Interviewer: The target is an M48 family metallopeptidase from Rhodobacterales, possibly just one domain of it. Its site spreads across helices and strands, with greasy side chains lying among charged ones. How does a nanobody cover the former while accommodating the latter? Here is the starting pair.

Target: MSRQWGNCSPSGEIMINPHLVKAPRNCIDYVLIHELAHLRHHDHGSRFWNLVESTIPDWRPQKRKLDGMAEFLFVT

Nanobody: QVQLQESGGGLVQAGGSLRLSCAASGTTGITLYWGWYRQAPGKQREWVAGIIQTGSIMYADFVKGRFTISRDNAKNTVFLQMNSLKPEDTAVYYCNRLYAGYGLGASPWGKGTQVTVSS

Folding the sequences together gives this model.
């Protein structure tokens, strides 16, 4: 899921999938925050998710929207 | 073509302050993300701070409350207020911008602005 929409270089440079431009702004925000949080916490443990949630409290609906978009865009 | 111009660097004593600016020109669209990065001689460029379009902010651990990122959307400008500077903050500082217009775009790196902190 996470690498599907974005990633970071070792230097912290954020790269995002061009298809993300089609997503709602809150979904784009979630991807950016998710990638930035990895610069602080490398795994998806509780500290990572606490940081994400404190920064964008409504992250779960955004993730669900993105997962749905990815399934639709990449099925064909 | 988007162009980034960093400014505000200089020579400062340890414990001092500097305010960096970075302006984008040559494009329209909405800024999704501003980031500050730095590169000391012989080292990889490293992330310092970021701000997303909704105003949420995140800092690298080494910042420890000493730096503050801010922006002026009307002027397509991002700032980095650096306080309590240490010799290890000596580096060329770069800004980076992701934006949305006719699609998703990233601004090329600018020349950066040198920050030198003497002990």
């Amino acid at each position: 899921m996470s690498r599907q929409w974005g990633n970071c270089s070792p230097s912290g440079e954020i790269m995002i999938n061009p298809h993300l431009v089609k997503a709602p702004r809150n979904c784009i925000d979630y991807v950016l925050i998710h990638e930035l949080a990895h610069l602080r916490h490398h795994d998806h443990g509780s500290r990572f998710w606490n940081l994400v949630e404190s920064t964008i409290p409504d992250w779960r609906p955004q993730k669900r929207k993105l997962d749905g978009m990815a399934e639709f865009l990449f099925v064909t | 073509q988007v162009q980034l111009q960093e400014s505000g660097g200089g020579l400062v004593q340890a414990g001092g302050s500097l305010r960096l600016s970075c302006a984008a020109s040559g494009t329209t669209g909405i800024t999704l993300y501003w980031g500050w990065y730095r590169q000391a001689p012989g080292k990889q460029r490293e992330w310092v701070a970021g701000i997303i379009q909704t105003g949420s902010i995140m800092y690298a651990d080494f910042v420890k409350g000493r730096f503050t990122i801010s922006r002026d959307n009307a002027k397509n400008t991002v700032f980095l207020q650096m306080n309590s500077l240490k010799p290890e903050d000596t580096a060329v500082y770069y800004c980076n911008r992701l934006y949305a217009g006719y699609g998703l775009g990233a601004s090329p790196w600018g020349k950066g602005t040198q920050v030198t902190v003497s002990s």

Designer: It begins with CDR2 against the target's helices, and CDR3 and part of the framework along the strands. Every structure here is a model of the complex, and every binding outcome is a prediction, not a measurement. Numbering is sequential along each chain, with no antibody scheme.

Interviewer: What happens with Y59F/L104I, in the binder's CDR2 and CDR3?

Designer: Predicted binding is stronger, and both mutations are carried forward. Position 59 hydrogen-bonds to target R40 through its backbone, which needs no tyrosine hydroxyl. At 104, leucine lies against target I16 and P18, while isoleucine reaches I16, L20 and V21. Its earlier branching may suit that hydrophobic patch, though the two mutations can't be judged separately.

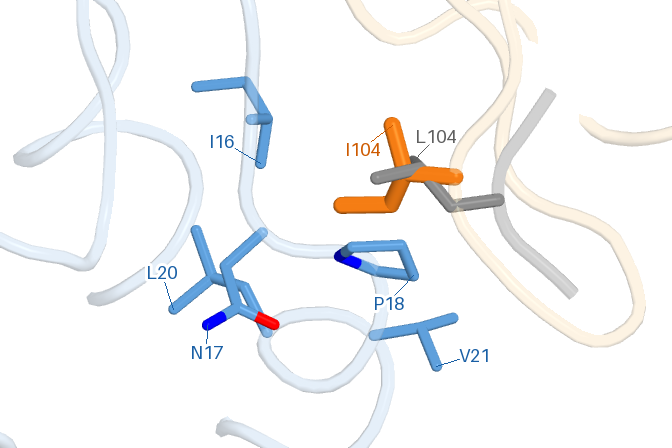
L104I beside target I16, P18, L20 and V21, with the old side chain gray, the new one orange and target residues blue. Throughout, dashed lines are the polar contacts of just the one model drawn; the text goes by what most predictions agree on, which may be fewer bonds.

Interviewer: And adding I52V/G103L?

Designer: That ranks higher and becomes the best design so far. Valine keeps isoleucine's contacts with target D29, L32 and I33, and neighboring binder residues Q53 and T54 gain hydrogen bonds to D29. Perhaps the smaller side chain lets CDR2 settle closer. Meanwhile L103 rests on target P18 and H19, where glycine only grazes the surface, so either mutation could contribute.

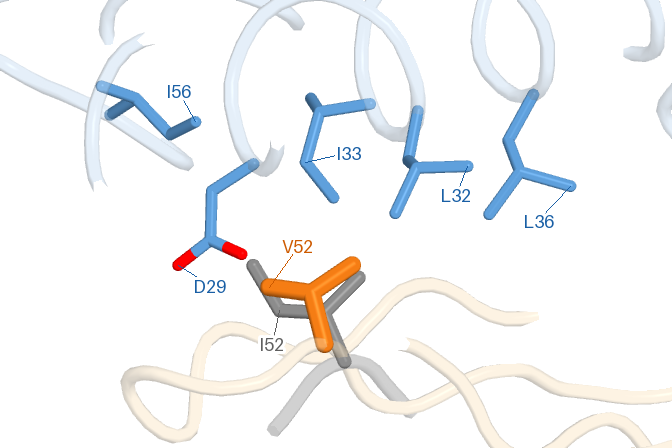
I52V with target D29, L32, I33 and L36.

Interviewer: How about L32I/M58I/L103F, one in each CDR?

Designer: The prediction hardly moves, so they aren't kept. The binder's residue 32 loosens its hold on target I28. I58 retains target L36, A37 and L51 while trading T55 for I33, and F103 keeps P18 but loses H19. These hydrophobic exchanges seem to rearrange the packing without improving it.

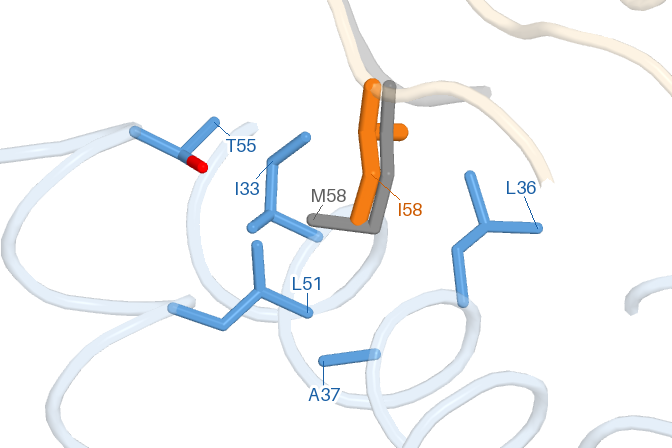
M58I among target I33, L36, A37, L51 and T55.

Interviewer: What does F59L/G101H do?

Designer: It is expected to hurt. L59 makes a backbone hydrogen bond to target R40, and H101 only brushes target V21, as glycine does. Binder K64 now approaches R40, and two nearby positive charges could repel, but I can't say which mutation causes that shift.

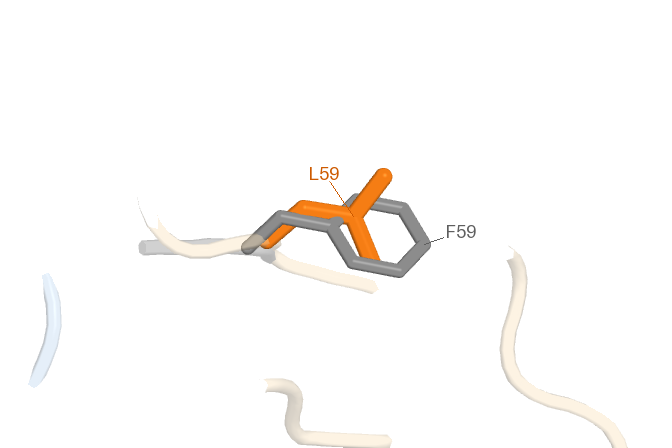
F59L, with no target residue close enough to be drawn.

Interviewer: Where does Q53W/I57N land?

Designer: Level with the best design so far, which stays. Tryptophan lies against target R25, as glutamine does, but the backbone hydrogen bond to D29 disappears. An aromatic ring can sit well against arginine, which might offset that loss. Position 57 has only a glancing contact with target T55 either way.

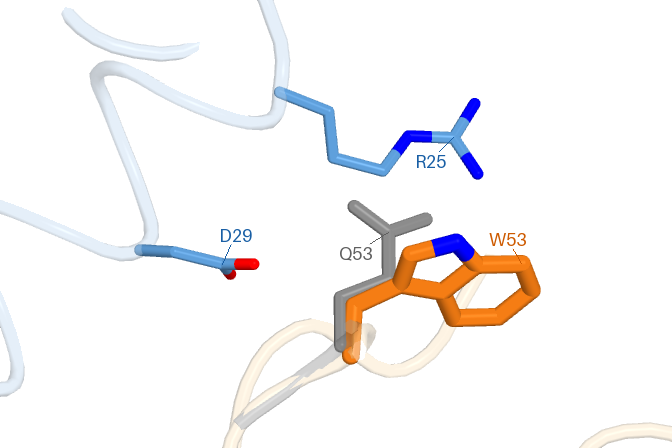
Q53W near target R25 and D29.

Interviewer: What about V52W/S56N/I104F?

Designer: It ranks far lower. No reliable complex emerges, so I can only reason from the old contacts. V52 nestles against target D29, L32 and I33, S56 hydrogen-bonds to the backbone of T55, and I104 covers the patch around I16 and V21. All three side chains grow, making crowding plausible, though its source is uncertain.

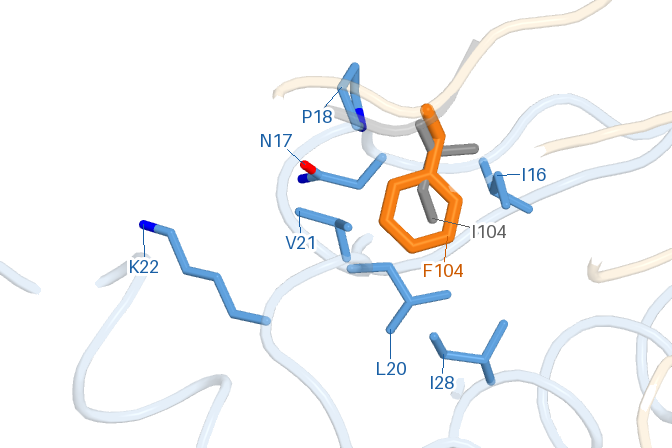
I104F laid onto the earlier design's pose, with target I16, P18, L20 and V21.

Interviewer: How does T54S/L103Y fare?

Designer: Predicted binding is essentially unchanged, and neither is kept. Serine retains threonine's hydroxyl and its hydrogen bonding to target D29, though without the methyl group it stops packing against R25 and D29. Tyrosine covers target P18 and H19 just as leucine does. The preserved contacts probably explain the tie.

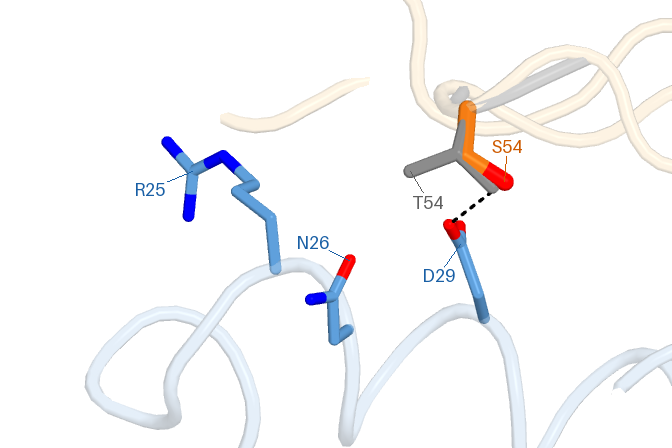
T54S beside target R25, N26 and D29.

Interviewer: Y102G/I104G removes two CDR3 side chains. What follows?

Designer: It comes out about even in the prediction, so the best design so far stands. Y102 only skims target V21, but I104 packs against I16, P18, L20 and V21 and shares a backbone hydrogen bond with P18. Nearly all of that goes, as does binder L103's contact with P18, while binder W47 gains one with G12. The contacts don't explain why so large a loss is tolerated.

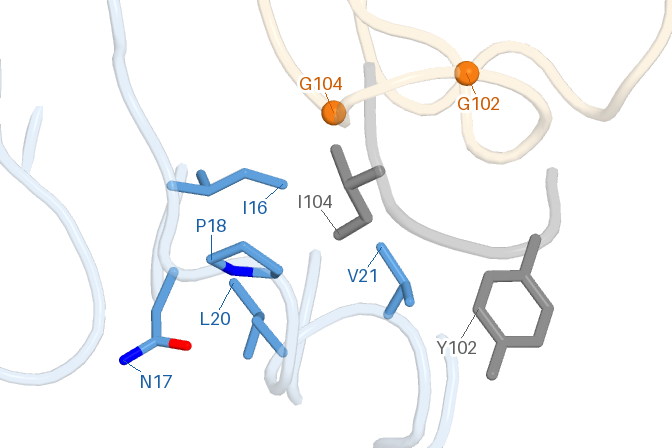
I104G and Y102G with target I16, P18, L20 and V21.

Interviewer: And V52I/L98V?

Designer: That falls behind in the prediction. Isoleucine touches the same target residues as valine, yet binder Q53 and T54 lose their backbone hydrogen bonds to D29, and W47 loses its bond to target S11. This fits the idea that extra bulk at 52 holds CDR2 away. However, the shorter V98 also slackens contact with target I14, so the cause may be shared.

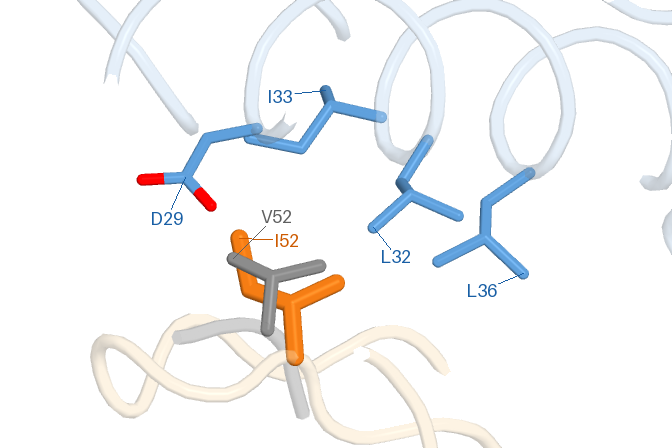
V52I against target D29, L32, I33 and L36.

Interviewer: What is the prediction for V52D/Y102N?

Designer: Much weaker binding, with no dependable placement of the nanobody. Aspartate would put a negative charge beside target D29 and against the hydrophobic L32 and I33, a likely double penalty. Since the variant with glycine at 102 holds its ground, I suspect position 52.

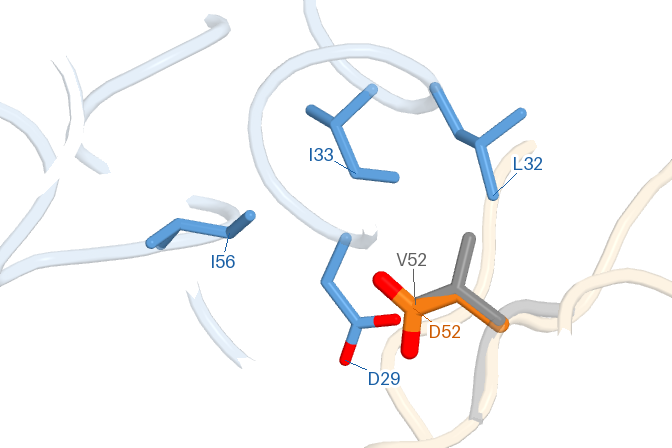
V52D laid onto the earlier design's pose, near target D29, L32 and I33.

Interviewer: What about the adjacent pair V52Y/Q53H?

Designer: It is expected to hurt badly, and the model finds no convincing arrangement. Tyrosine probably needs more room than valine's niche on the target helix offers. Histidine might also disturb position 53's contacts with target R25 and D29, although the tolerated Q53W variant suggests some freedom there.

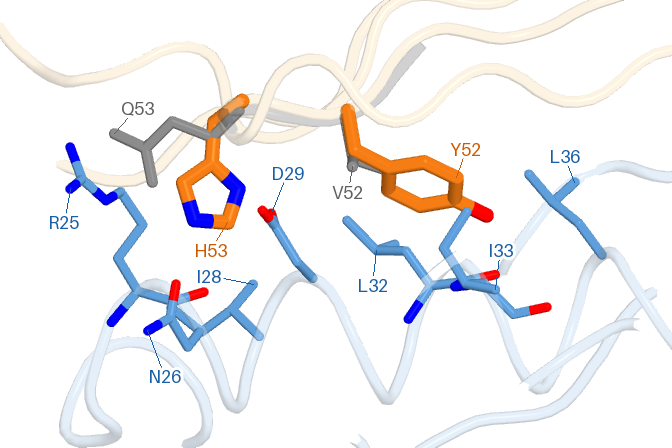
V52Y and Q53H laid onto the earlier design's pose, with target R25, D29, L32 and I33.

Interviewer: How does Y33W/L103Y compare?

Designer: It comes out far behind in the prediction. In CDR1, Y33 bridges the target's strand residue I14 and helix residues L32 and L36. Tryptophan loses L32, and Y103 has no lasting contact with P18 or H19. L103Y is tolerated alongside T54S, so the likelier cause is a double ring that fits poorly between strand and helix.

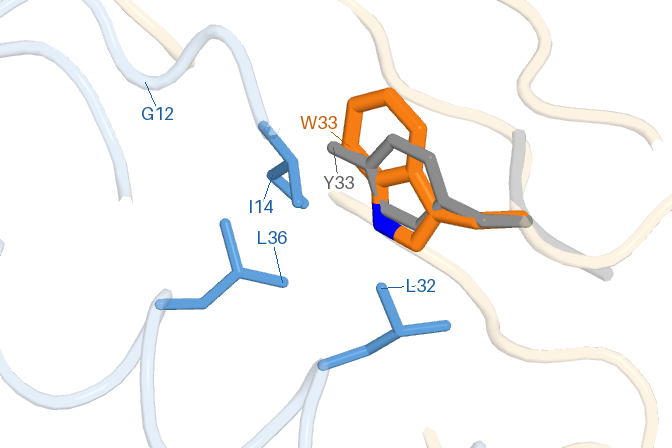
Y33W among target G12, I14, L32 and L36.

Interviewer: And T54P/A100V/L103I?

Designer: The ranking barely changes, and they aren't adopted. Proline has neither a hydroxyl nor a backbone NH, and position 54's bonds to target D29 vanish. I103 also leaves the target, while V100 stays marginal beside V21. Binder Q53 swaps its backbone bond to D29 for a side-chain one, and binder L32 reaches target R25, so rearrangement may compensate.

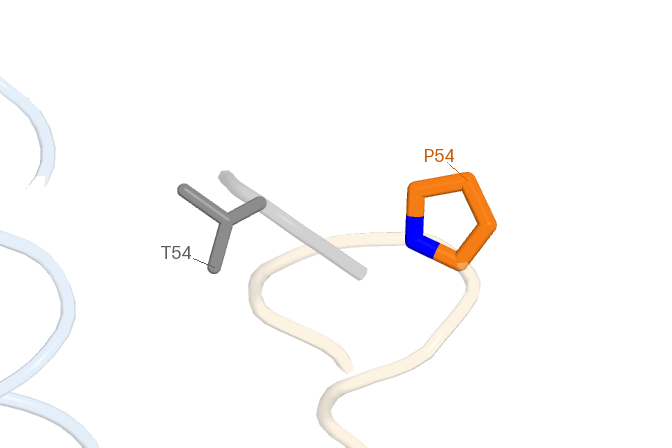
T54P with the old binder laid onto the new pose and no target residue close enough to be drawn.

Interviewer: What comes of G101A/L103M/I104L, all in CDR3?

Designer: There is no real difference in predicted binding, so the best design so far remains. Neither A101 nor M103 holds a stable contact. L104 still covers target I16, P18 and V21, but gives up L20 and the backbone bond to P18. Binder D61 also stops packing against target R40. This stretch of CDR3 appears forgiving.

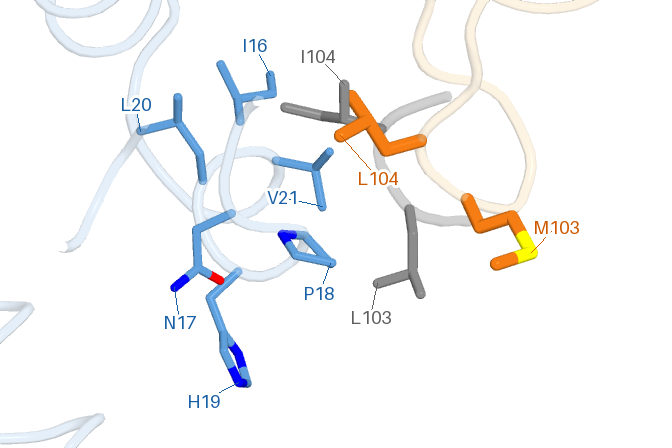
I104L and L103M near target I16, P18, H19, L20 and V21.

Interviewer: What does T54M/I57Q/L103G give?

Designer: It ranks higher and takes over as the best design so far. Methionine gives up threonine's side-chain hydrogen bond to target D29 but keeps the backbone one, and its longer chain extends the packing from R25 and D29 to N26. Q57 lightly touches target I33 and T55, and binder S56 now rests against I33. Position 103 loses P18 and H19, and I104 loses L20. Broader CDR2 packing may outweigh those losses, though no mutation is isolated.

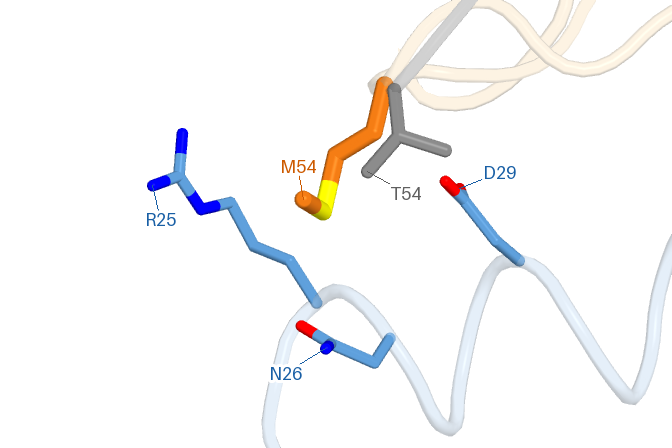
T54M along target R25, N26 and D29.

Interviewer: And V52G/F59L on that design?

Designer: Predicted binding is far weaker, without a trustworthy pose. Glycine removes the side chain that meets target D29, L32 and I33, probably leaving a gap and a floppier loop. Position 59, whose backbone bonds to target R40, may matter too, since F59L also appears in an earlier variant that ranks lower.

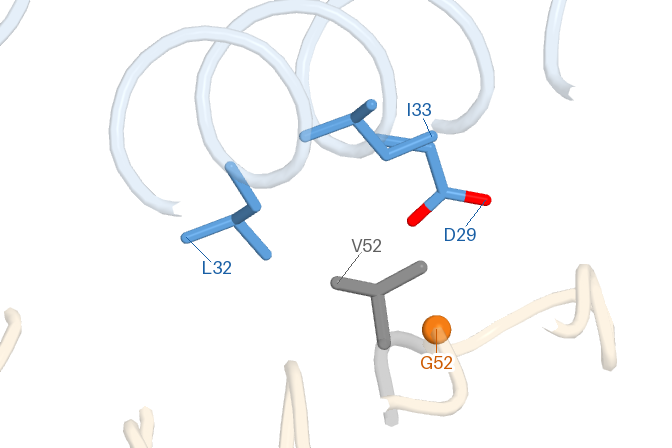
V52G beside target D29, L32 and I33.

Interviewer: Which design is best overall?

Designer: The one carrying I52V/T54M/I57Q/Y59F/L104I, with position 103 back at glycine. It ranks far higher than the start, and its modeled interface is confident.

Its sequence is: QVQLQESGGGLVQAGGSLRLSCAASGTTGITLYWGWYRQAPGKQREWVAGIVQMGSQMFADFVKGRFTISRDNAKNTVFLQMNSLKPEDTAVYYCNRLYAGYGIGASPWGKGTQVTVSS

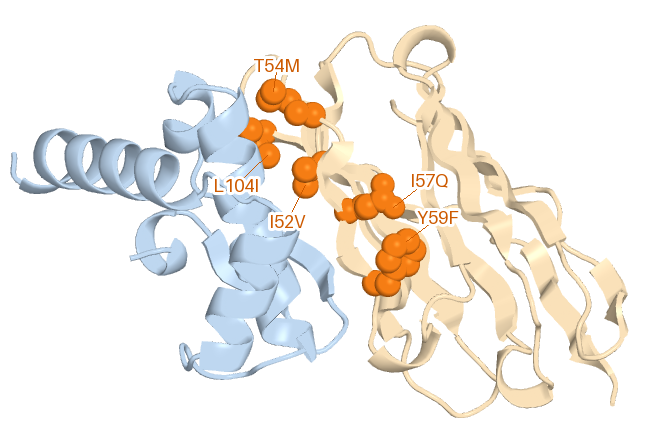
The final complex, with the target pale blue, the binder pale orange and side chains that differ from the start as orange spheres.

Interviewer: So what does this target want from a binder?

Designer: The predictions favor close hydrophobic packing on its helices, with polar contacts around it. At binder position 52 they favor small, branched valine against target D29, L32 and I33. Variants with an aromatic ring, a negative charge or no side chain there all do far worse, although each carries other mutations. Tyrosine looks preferable to tryptophan at 33, spanning target I14 and L36. Methionine suits 54, along target R25 and N26, with the backbones of 53 and 54 bonding to D29.

The best model also keeps binder M58 and W47 on target L36 and L98 on I14. Binder Y37, W47 and S56 hydrogen-bond to the target backbone, and D61 forms a salt bridge with target R40. Isoleucine fits at 104, but positions 102 to 104 tolerate considerable change. The predictions argue for caution with leucine at 59, valine at 98 or a positive charge near R40, and most strongly against overfilling, charging or emptying position 52.